The target is a bacterial RelE/ParE family toxin from a type II toxin-antitoxin system.

Target sequence: MTKVADKFFSKHKKVYEKFIENIKSYYHFKNPNVDIKAMKSYKNLYRMRINDYRVVYKLVNGEIKIVSVIAVGSRGQIYNDF

Starting antibody Fv, numbered sequentially along each chain: VH: QVQLQESGPGLVAPSQSLSITCTVSGFSLTFSFLNWVRQPPGKGLEWLGMIDGYESTEYNSALKSRLSISKDNSKSQVFLKMNSLHTDDTARYYCARSNLLGIVYWGQGTTVTVSS VL: DIVLTQSPASLSASVGETVTITCRASGNINNNLAWYQQKQGKSPQLLVYYANNLLDGVPSRFSGSGSGTQYSLKINSLQPDDFGSYYCQHLYRSPSTFGGGTKLEIK

The two are predicted to dock like this:
């Protein structure tokens, strides 16, 4: 997990809270309505949409490792890279 | 290396309050859940509650009115407080880290005896 | 709250035997069930997650099964190291709860 991702979530607590809520809903409740997609080019790499953000993460033995958080604006505007 | 260590008072009088500190190292709190679990002598495990990376908490329903879980990220510490102790609260108290699979890392636990 | 009922509460078995421990939930927990082993004087250890997946390093003689409200842990060909207590736990909703435990003793 990168220090940039930690800094992002500390400043965007509501995005963090929704991320954790969606993780619980998807992996514990098997809720298909959570906006999570596996990234086909990579095993164990996933993307979750939360409003204007996309959180890219890996799962390794149940541990979440954030790869990037992308703030999506008009036509690919990016607030963070990674 | 993931480590969790509980520190508690040992002996406490009935009606008083219990405070236990869990000191952690070797992992990120951001996507971990810190659980408290207790075990009375010779009996089974009882889940008490948990706290996530940004202080959202969940509690055992029967004990919720007496429990408080909090943390201090700067000290890498998680705290359990329990008010209005009964002798039935005598147990070994564990702090433990869970992930999406379950509770993977456990402290050794600390024994708390509630007695006059 | 969802209550987990384990059975049997205790059993005795010999090395080499196969045993099955059951965990029944008072409501559907959608396979969100874990199994733990606790050896005397030690902290619990996770064995099985999401009902039927072994944690890395757990011997293949352990297996979990079940769905809905009915779950089992099976231990084939018991070894001396397998004796101790076993607990199920659901992670389906708050509050999480443990089963009452099963003590497995050497005969």
């Amino acid at each position: 997990m990168t220090k940039v991702a930690d800094k992002f979530f500390s400043k965007h607590k509501k995005v963090y809270e929704k991320f954790i809520e969606n993780i619980k809903s998807y992996y514990h409740f098997k809720n298909p309505n959570v906006d999570i997609k596996a990234m086909k080019s990579y095993k164990n790499l996933y993307r979750m949409r939360i409003n204007d953000y996309r959180v890219v993460y890996k799962l390794v033995n149940g541990e979440i490792k954030i790869v990037s958080v992308i703030a999506v604006g008009s036509r690919g505007q990016i607030y963070n890279d990674f | 290396q993931v480590q969790l260590q509980e520190s508690g008072p040992g002996l406490v009088a009935p009606s008083q309050s219990l405070s236990i500190t869990c000191t952690v190292s070797g992992f990120s709190l951001t996507f971990s859940f810190l659980n408290w679990v207790r075990q009375p002598p010779g009996k089974g495990l009882e889940w008490l509650g948990m706290i996530d990376g940004y202080e959202s908490t969940e509690y055992n329903s029967a004990l919720k009115s007496r429990l408080s879980i909090s943390k201090d990220n700067s000290k890498s510490q998680v705290f359990l407080k329990m008010n209005s102790l009964h002798t039935d609260d005598t147990a070994r108290y564990y702090c433990a880290r869970s992930n999406l699979l379950g509770i993977v890392y456990w402290g050794q636990g600390t024994t708390v005896t509630v007695s006059s | 709250d969802i209550v987990l009922t384990q059975s049997p509460a205790s059993l005795s078995a010999s090395v080499g035997e196969t045993v099955t421990i059951t965990c029944r939930a008072s409501g559907n927990i959608n396979n969100n069930l874990a199994w733990y082993q606790q050896k005397q004087g030690k902290s619990p250890q996770l064995l099985v997650y999401y009902a039927n997946n072994l944690l890395d390093g757990v011997p293949s003689r352990f297996s979990g099964s079940g769905s809905g409200t009915q779950y089992s842990l099976k231990i084939n060909s018991l070894q001396p190291d397998d004796f101790g207590s076993y607990y199920c736990q659901h992670l389906y909703r708050s509050p999480s709860t443990f089963g009452g435990g099963t003590k497995l003793e050497i005969k």

All structures and binding changes here are computed predictions, not measurements.

After heavy-chain D52→F and light-chain N32→M, the binder is predicted to hold the target more tightly than the starting design does. Heavy-chain D52 only grazes target I20, whereas phenylalanine rests against both I20 and K24, plausibly a better match for their hydrocarbon surfaces. Light-chain M32 still touches target H28 but loses asparagine's hydrogen bond to its backbone. The credit cannot be divided, and both edits enter the parent, the design on which the next mutant is built.

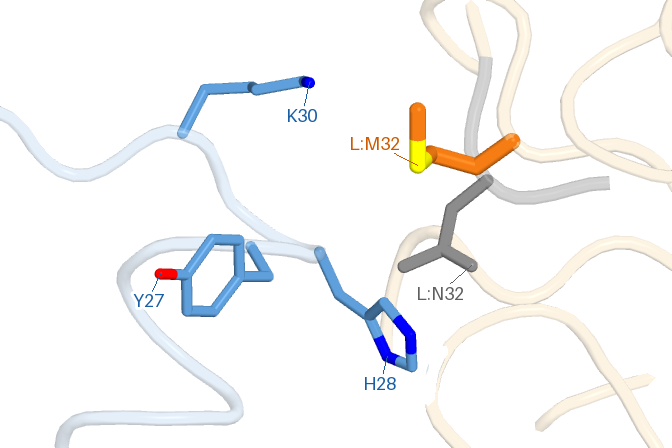
Light-chain N32→M is shown near target Y27, H28 and K30, with the old side chain gray, the new one orange and target residues blue. In every panel, a dashed line is a polar contact in that particular model; some don't hold up in repeat predictions, and the text doesn't count them.

If the parent undergoes heavy-chain F52→W and L100→I, its complex is expected to form less readily. Tryptophan keeps the packing and adds a hydrogen bond to target E21. Isoleucine reaches target L59 but gives up I23 and H28, while heavy-chain E55 and S56 lose hydrogen bonds to target E17. These losses may outweigh the gains, and the parent stays.

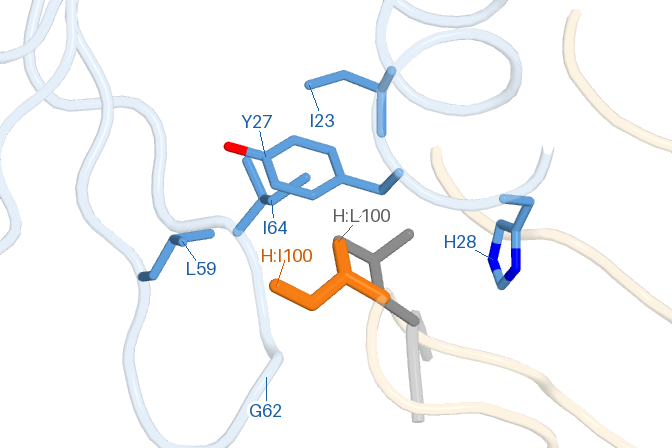
Heavy-chain L100→I is shown among target I23, Y27, H28, L59, G62 and I64.

Grafting heavy-chain T30→S, F31→G and S32→G with light-chain L91→V onto the parent loosens its predicted grip. The mutant cannot be placed reliably on the target, so its contacts are unknown. In the parent, heavy-chain F31 lies against target A5, D6, F9, Y16 and I66. Removing that ring may leave a cavity, and adjacent glycines may make CDR-H1 too flexible. None of the edits is kept.

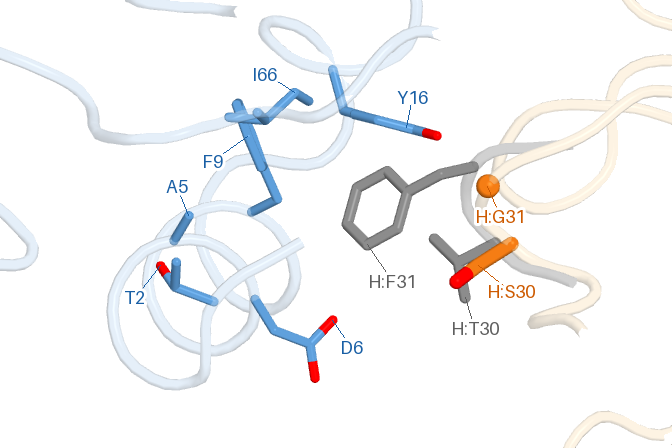
Heavy-chain F31→G and T30→S appear beside target A5, D6, F9, Y16 and I66.

For the mutant with heavy-chain T30→R, F52→W and L100→I plus light-chain M32→N, predicted affinity improves. Heavy-chain T30 contacts only target Y16; the longer, positive arginine also forms a salt bridge with D6 and a hydrogen bond to S10. The restored light-chain N32 leans on target K30. Since the heavy-chain edits at 52 and 100 fare worse as a pair, the arginine, the reversion or both appear to make the difference. All four edits carry forward.

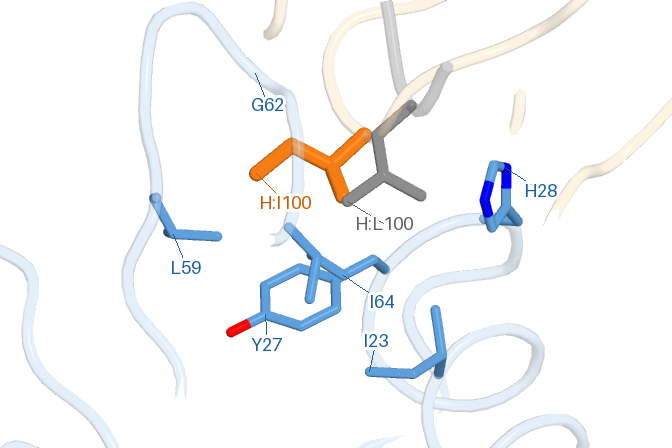
Heavy-chain L100→I is drawn with target I23, Y27, H28, L59, G62 and I64.

Heavy-chain I100→V with light-chain R93→K renders the modelled binder stickier toward the target. Valine, though smaller, preserves the CDR-H3 contacts with target Y27, L59, G62 and I64, including the backbone hydrogen bond to G62. Lysine, like arginine, only brushes target F29, while neighbouring light-chain Y92 gains packing against target K30. Such similar contacts do not clearly explain the gain. This mutant becomes the parent.

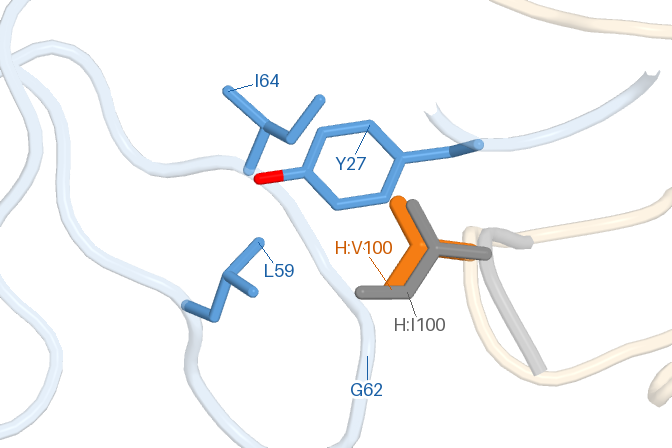
Heavy-chain I100→V sits among target Y27, L59, G62 and I64.

Next come heavy-chain F33→R and G53→D, and the result is a far looser predicted binder than the parent. Heavy-chain F33 spans target I20, I23, K24 and H28, whereas arginine scarcely reaches I20. The aspartate hydrogen-bonds to target Y16, but heavy-chain R30 loses its hold on that residue. Charged groups probably suit this largely nonpolar helix face poorly, and both edits are dropped.

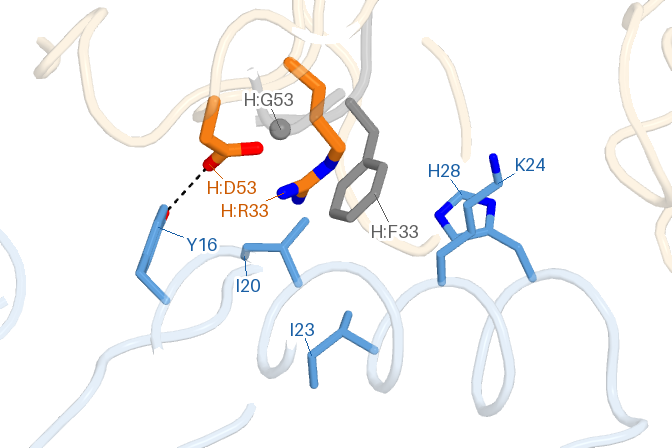
Heavy-chain F33→R and G53→D are shown with target Y16, I20, I23, K24 and H28.

After heavy-chain R30→N and S98→L, the binder is predicted to hold on about as tightly as the parent. Asparagine retains the backbone hydrogen bond to target Y16 but loses the links to D6 and S10. Leucine settles against target H28, which serine hardly meets. A loss in one loop may offset a gain in the other, and the parent is retained.

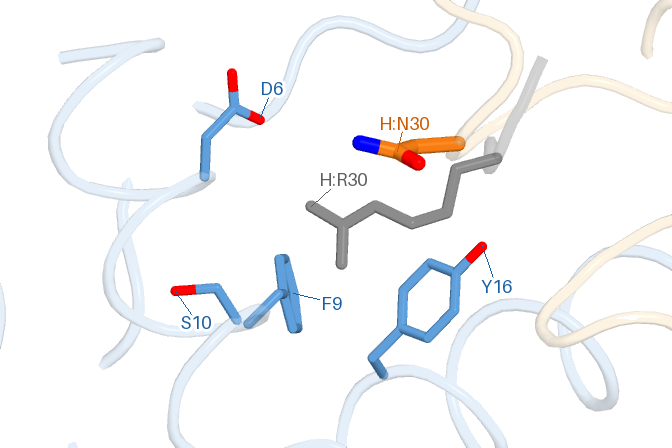
Heavy-chain R30→N appears near target D6, F9, S10 and Y16.

If the parent undergoes heavy-chain F31→Y, the complex is expected to form less readily. The ring still meets target F9 and Y16, and now also touches I66 and hydrogen-bonds to D6. Elsewhere, light-chain Y92 loses its packing against target K30. Burying a hydroxyl in nonpolar surroundings may cost more than its hydrogen bond repays, and phenylalanine stays.

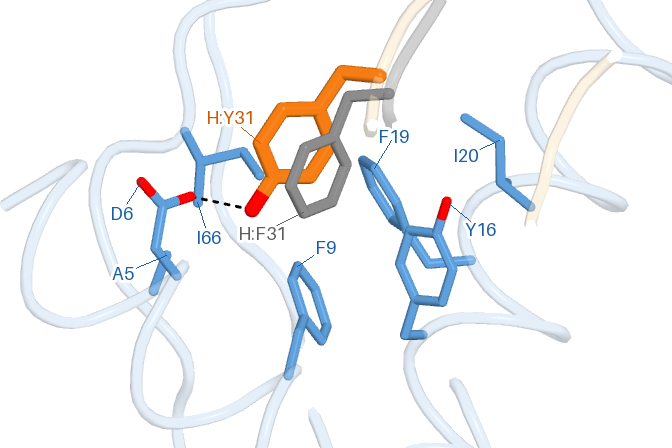
Heavy-chain F31→Y is drawn with target residues including D6, F9, Y16 and I66.

Grafting light-chain L91→N and S94→Y onto the parent loosens its computed grip. In CDR-L3, position 91 remains at the fringe of target H28 and F29, and tyrosine lies against F29 as serine does. Heavy-chain M50, however, loses target F29, and light-chain N32 shifts from target K30 to H28. The bulkier ring may disturb the fit around this loop. Neither edit is kept.

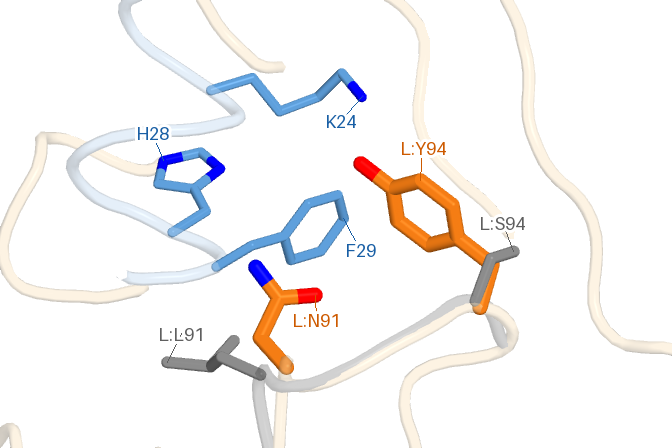
Light-chain S94→Y and L91→N appear near target K24, H28 and F29, with the old binder laid onto the new pose.

For the mutant with heavy-chain L101→T and light-chain L91→P, predicted affinity declines. Heavy-chain L101 covers target G62, which the shorter threonine only skims, and proline loses the faint contacts with target H28, F29 and K30. A new hydrogen bond from heavy-chain Y105 to target E63 apparently cannot make up for thinner packing or a constrained CDR-L3. The parent stands.

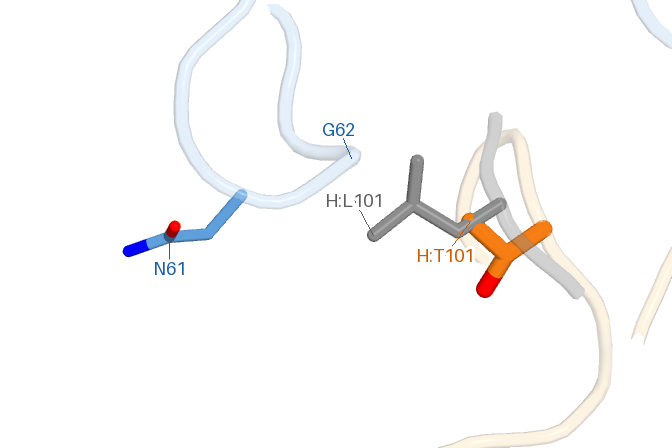
Heavy-chain L101→T is shown beside target N61 and G62.

Heavy-chain F31→I with S56→D renders the modelled binder far less sticky. Isoleucine touches target M1 but abandons the aromatic partners F9 and Y16. Aspartate brings a negative charge close to target E21, where serine is neutral. Lost packing and charge repulsion could both contribute, and both edits are discarded.

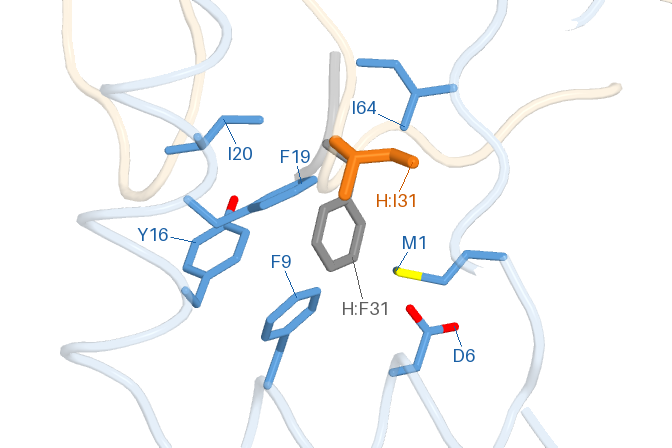
Heavy-chain F31→I appears with target residues including M1, F9 and Y16.

With heavy-chain F31→Y, Y54→V, S56→N and V100→I, the result is a looser predicted binder than the parent. The new tyrosine again hydrogen-bonds to target D6, positions 54 and 56 keep their partners, and position 100 loses target I64. The tyrosine is a reasonable suspect because it is unfavorable alone, though the other edits may contribute. The parent is unchanged.

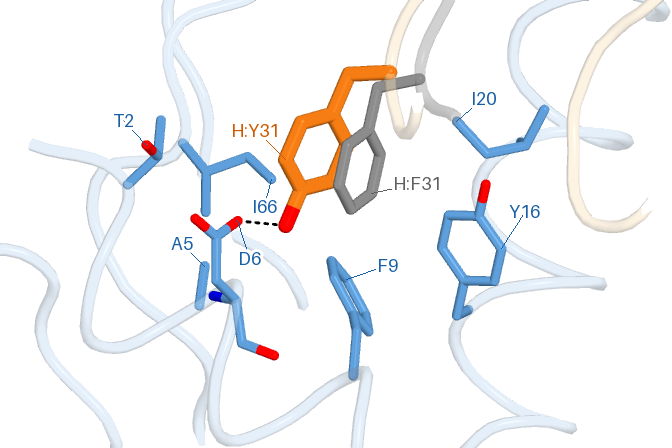
Heavy-chain F31→Y is shown near target D6, F9, Y16 and I20.

After light-chain L91→H, the binder is predicted to hold the target more tightly than the parent does. Leucine lightly touches target H28, F29 and K30; histidine does the same and also brushes Y27. A flat, polar ring may suit this aromatic stretch, but no firm new contact explains the improvement. The edit joins the parent.

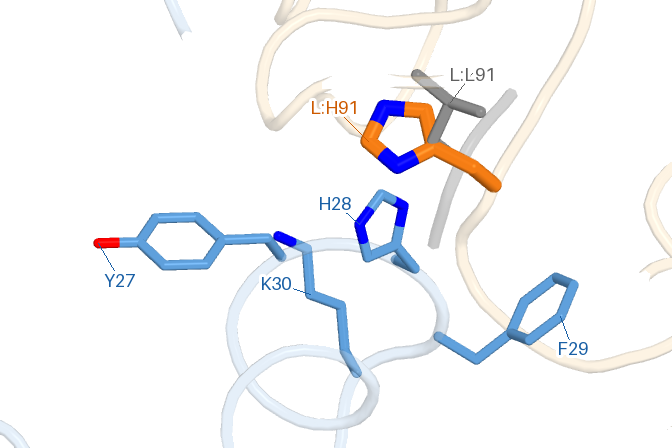
Light-chain L91→H sits beside target Y27, H28, F29 and K30.

If the parent undergoes heavy-chain G53→V, S98→N and V100→Q with light-chain Y50→F, the complex is expected to form far less readily. No dependable bound structure emerges, so only the old contacts guide us. Glutamine puts a polar amide where valine meets target Y27, L59 and I64, and a branched side chain at heavy-chain 53 might crowd target Y16 and I20. All four edits are set aside.

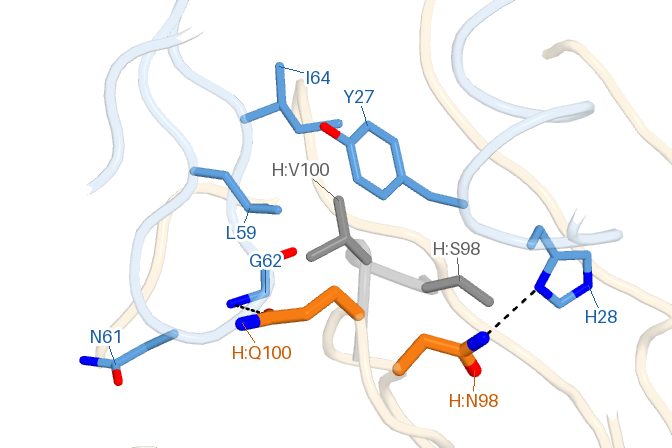
Heavy-chain V100→Q and S98→N are drawn with target Y27, H28, L59, N61, G62 and I64.

Grafting light-chain Y92→W onto the parent leaves its predicted grip about the same. Both residues rest against target K30 and share a backbone-to-backbone hydrogen bond with it. That bond needs no particular side chain, and the larger ring finds no new partner, which may explain the tie. Tyrosine remains.

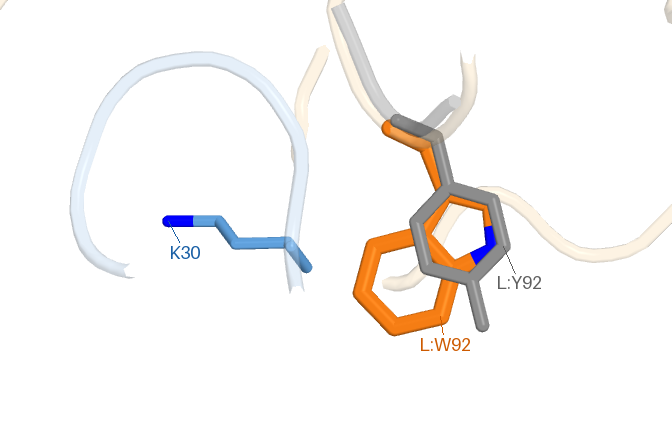
Light-chain Y92→W is shown next to target K30.

For the heavy-chain S56→V mutant, predicted affinity declines sharply. Serine only grazes target E21, and valine makes no lasting contact. Farther away, heavy-chain F33 loses target H28, and heavy-chain W47 and M50 lose target F29, although heavy-chain E58 gains a salt bridge to target K24. The local contacts cannot explain so large a drop; valine may reshape CDR-H2 and shift the binder. Serine stays.

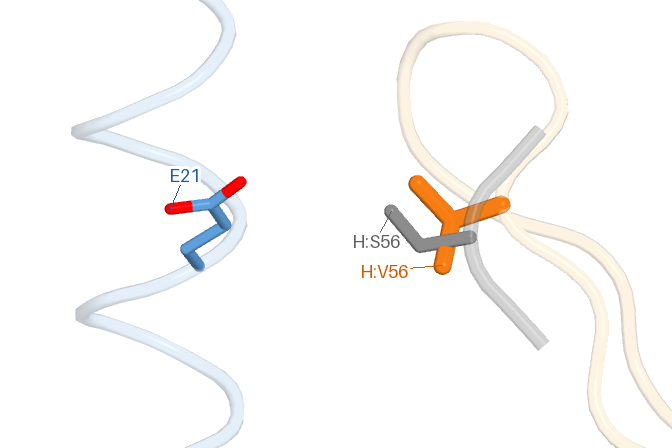
Heavy-chain S56→V appears near target E21.

The best design overall is the parent established by light-chain L91→H. It also carries light-chain R93→K and heavy-chain T30→R, D52→W and L100→V relative to the start. Its interface is modelled with confidence, and its predicted binding is far better than the starting design's.

Final sequence: VH: QVQLQESGPGLVAPSQSLSITCTVSGFSLRFSFLNWVRQPPGKGLEWLGMIWGYESTEYNSALKSRLSISKDNSKSQVFLKMNSLHTDDTARYYCARSNVLGIVYWGQGTTVTVSS VL: DIVLTQSPASLSASVGETVTITCRASGNINNNLAWYQQKQGKSPQLLVYYANNLLDGVPSRFSGSGSGTQYSLKINSLQPDDFGSYYCQHHYKSPSTFGGGTKLEIK

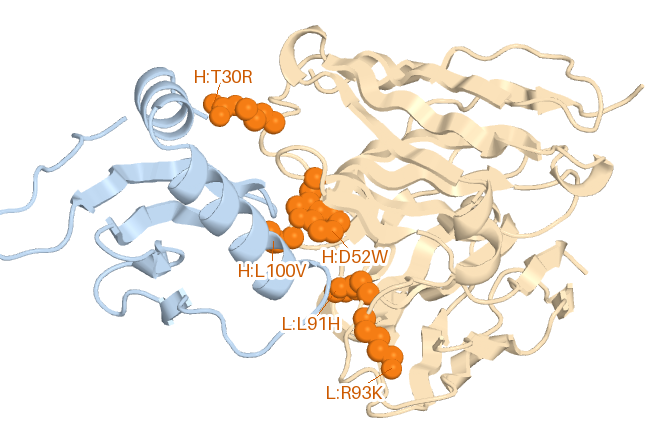
The final complex shows the target in pale blue and the binder in pale orange, with side chains that differ from the start as orange spheres.

Against this target, the predictions favor aromatic rings along the helices: heavy-chain F31 against target F9 and Y16, heavy-chain F33 across target I20, I23, K24 and H28, and a ring at heavy-chain 52 over target I20 and K24. They also favor a compact nonpolar residue at heavy-chain 100, among target Y27, L59 and I64, with heavy-chain L101 covering target G62.

Polar contacts flank this packing. Heavy-chain R97 and N99 engage target E63, and heavy-chain R30 reaches target D6 and S10, although asparagine serves about as well when paired with heavy-chain L98. Along target H28 to K30, the predictions favor light-chain H91 and accept either tyrosine or tryptophan at light-chain 92.

The clearest things to avoid are tyrosine at heavy-chain 31 and valine at heavy-chain 56, each unfavorable alone. Combined edits also argue, less directly, against removing the ring at heavy-chain 31, placing charges at 33 and 53, an acid at 56 or a polar side chain at 100. An added hydrogen bond or salt bridge does not by itself ensure better predicted binding, especially when packing is lost with it.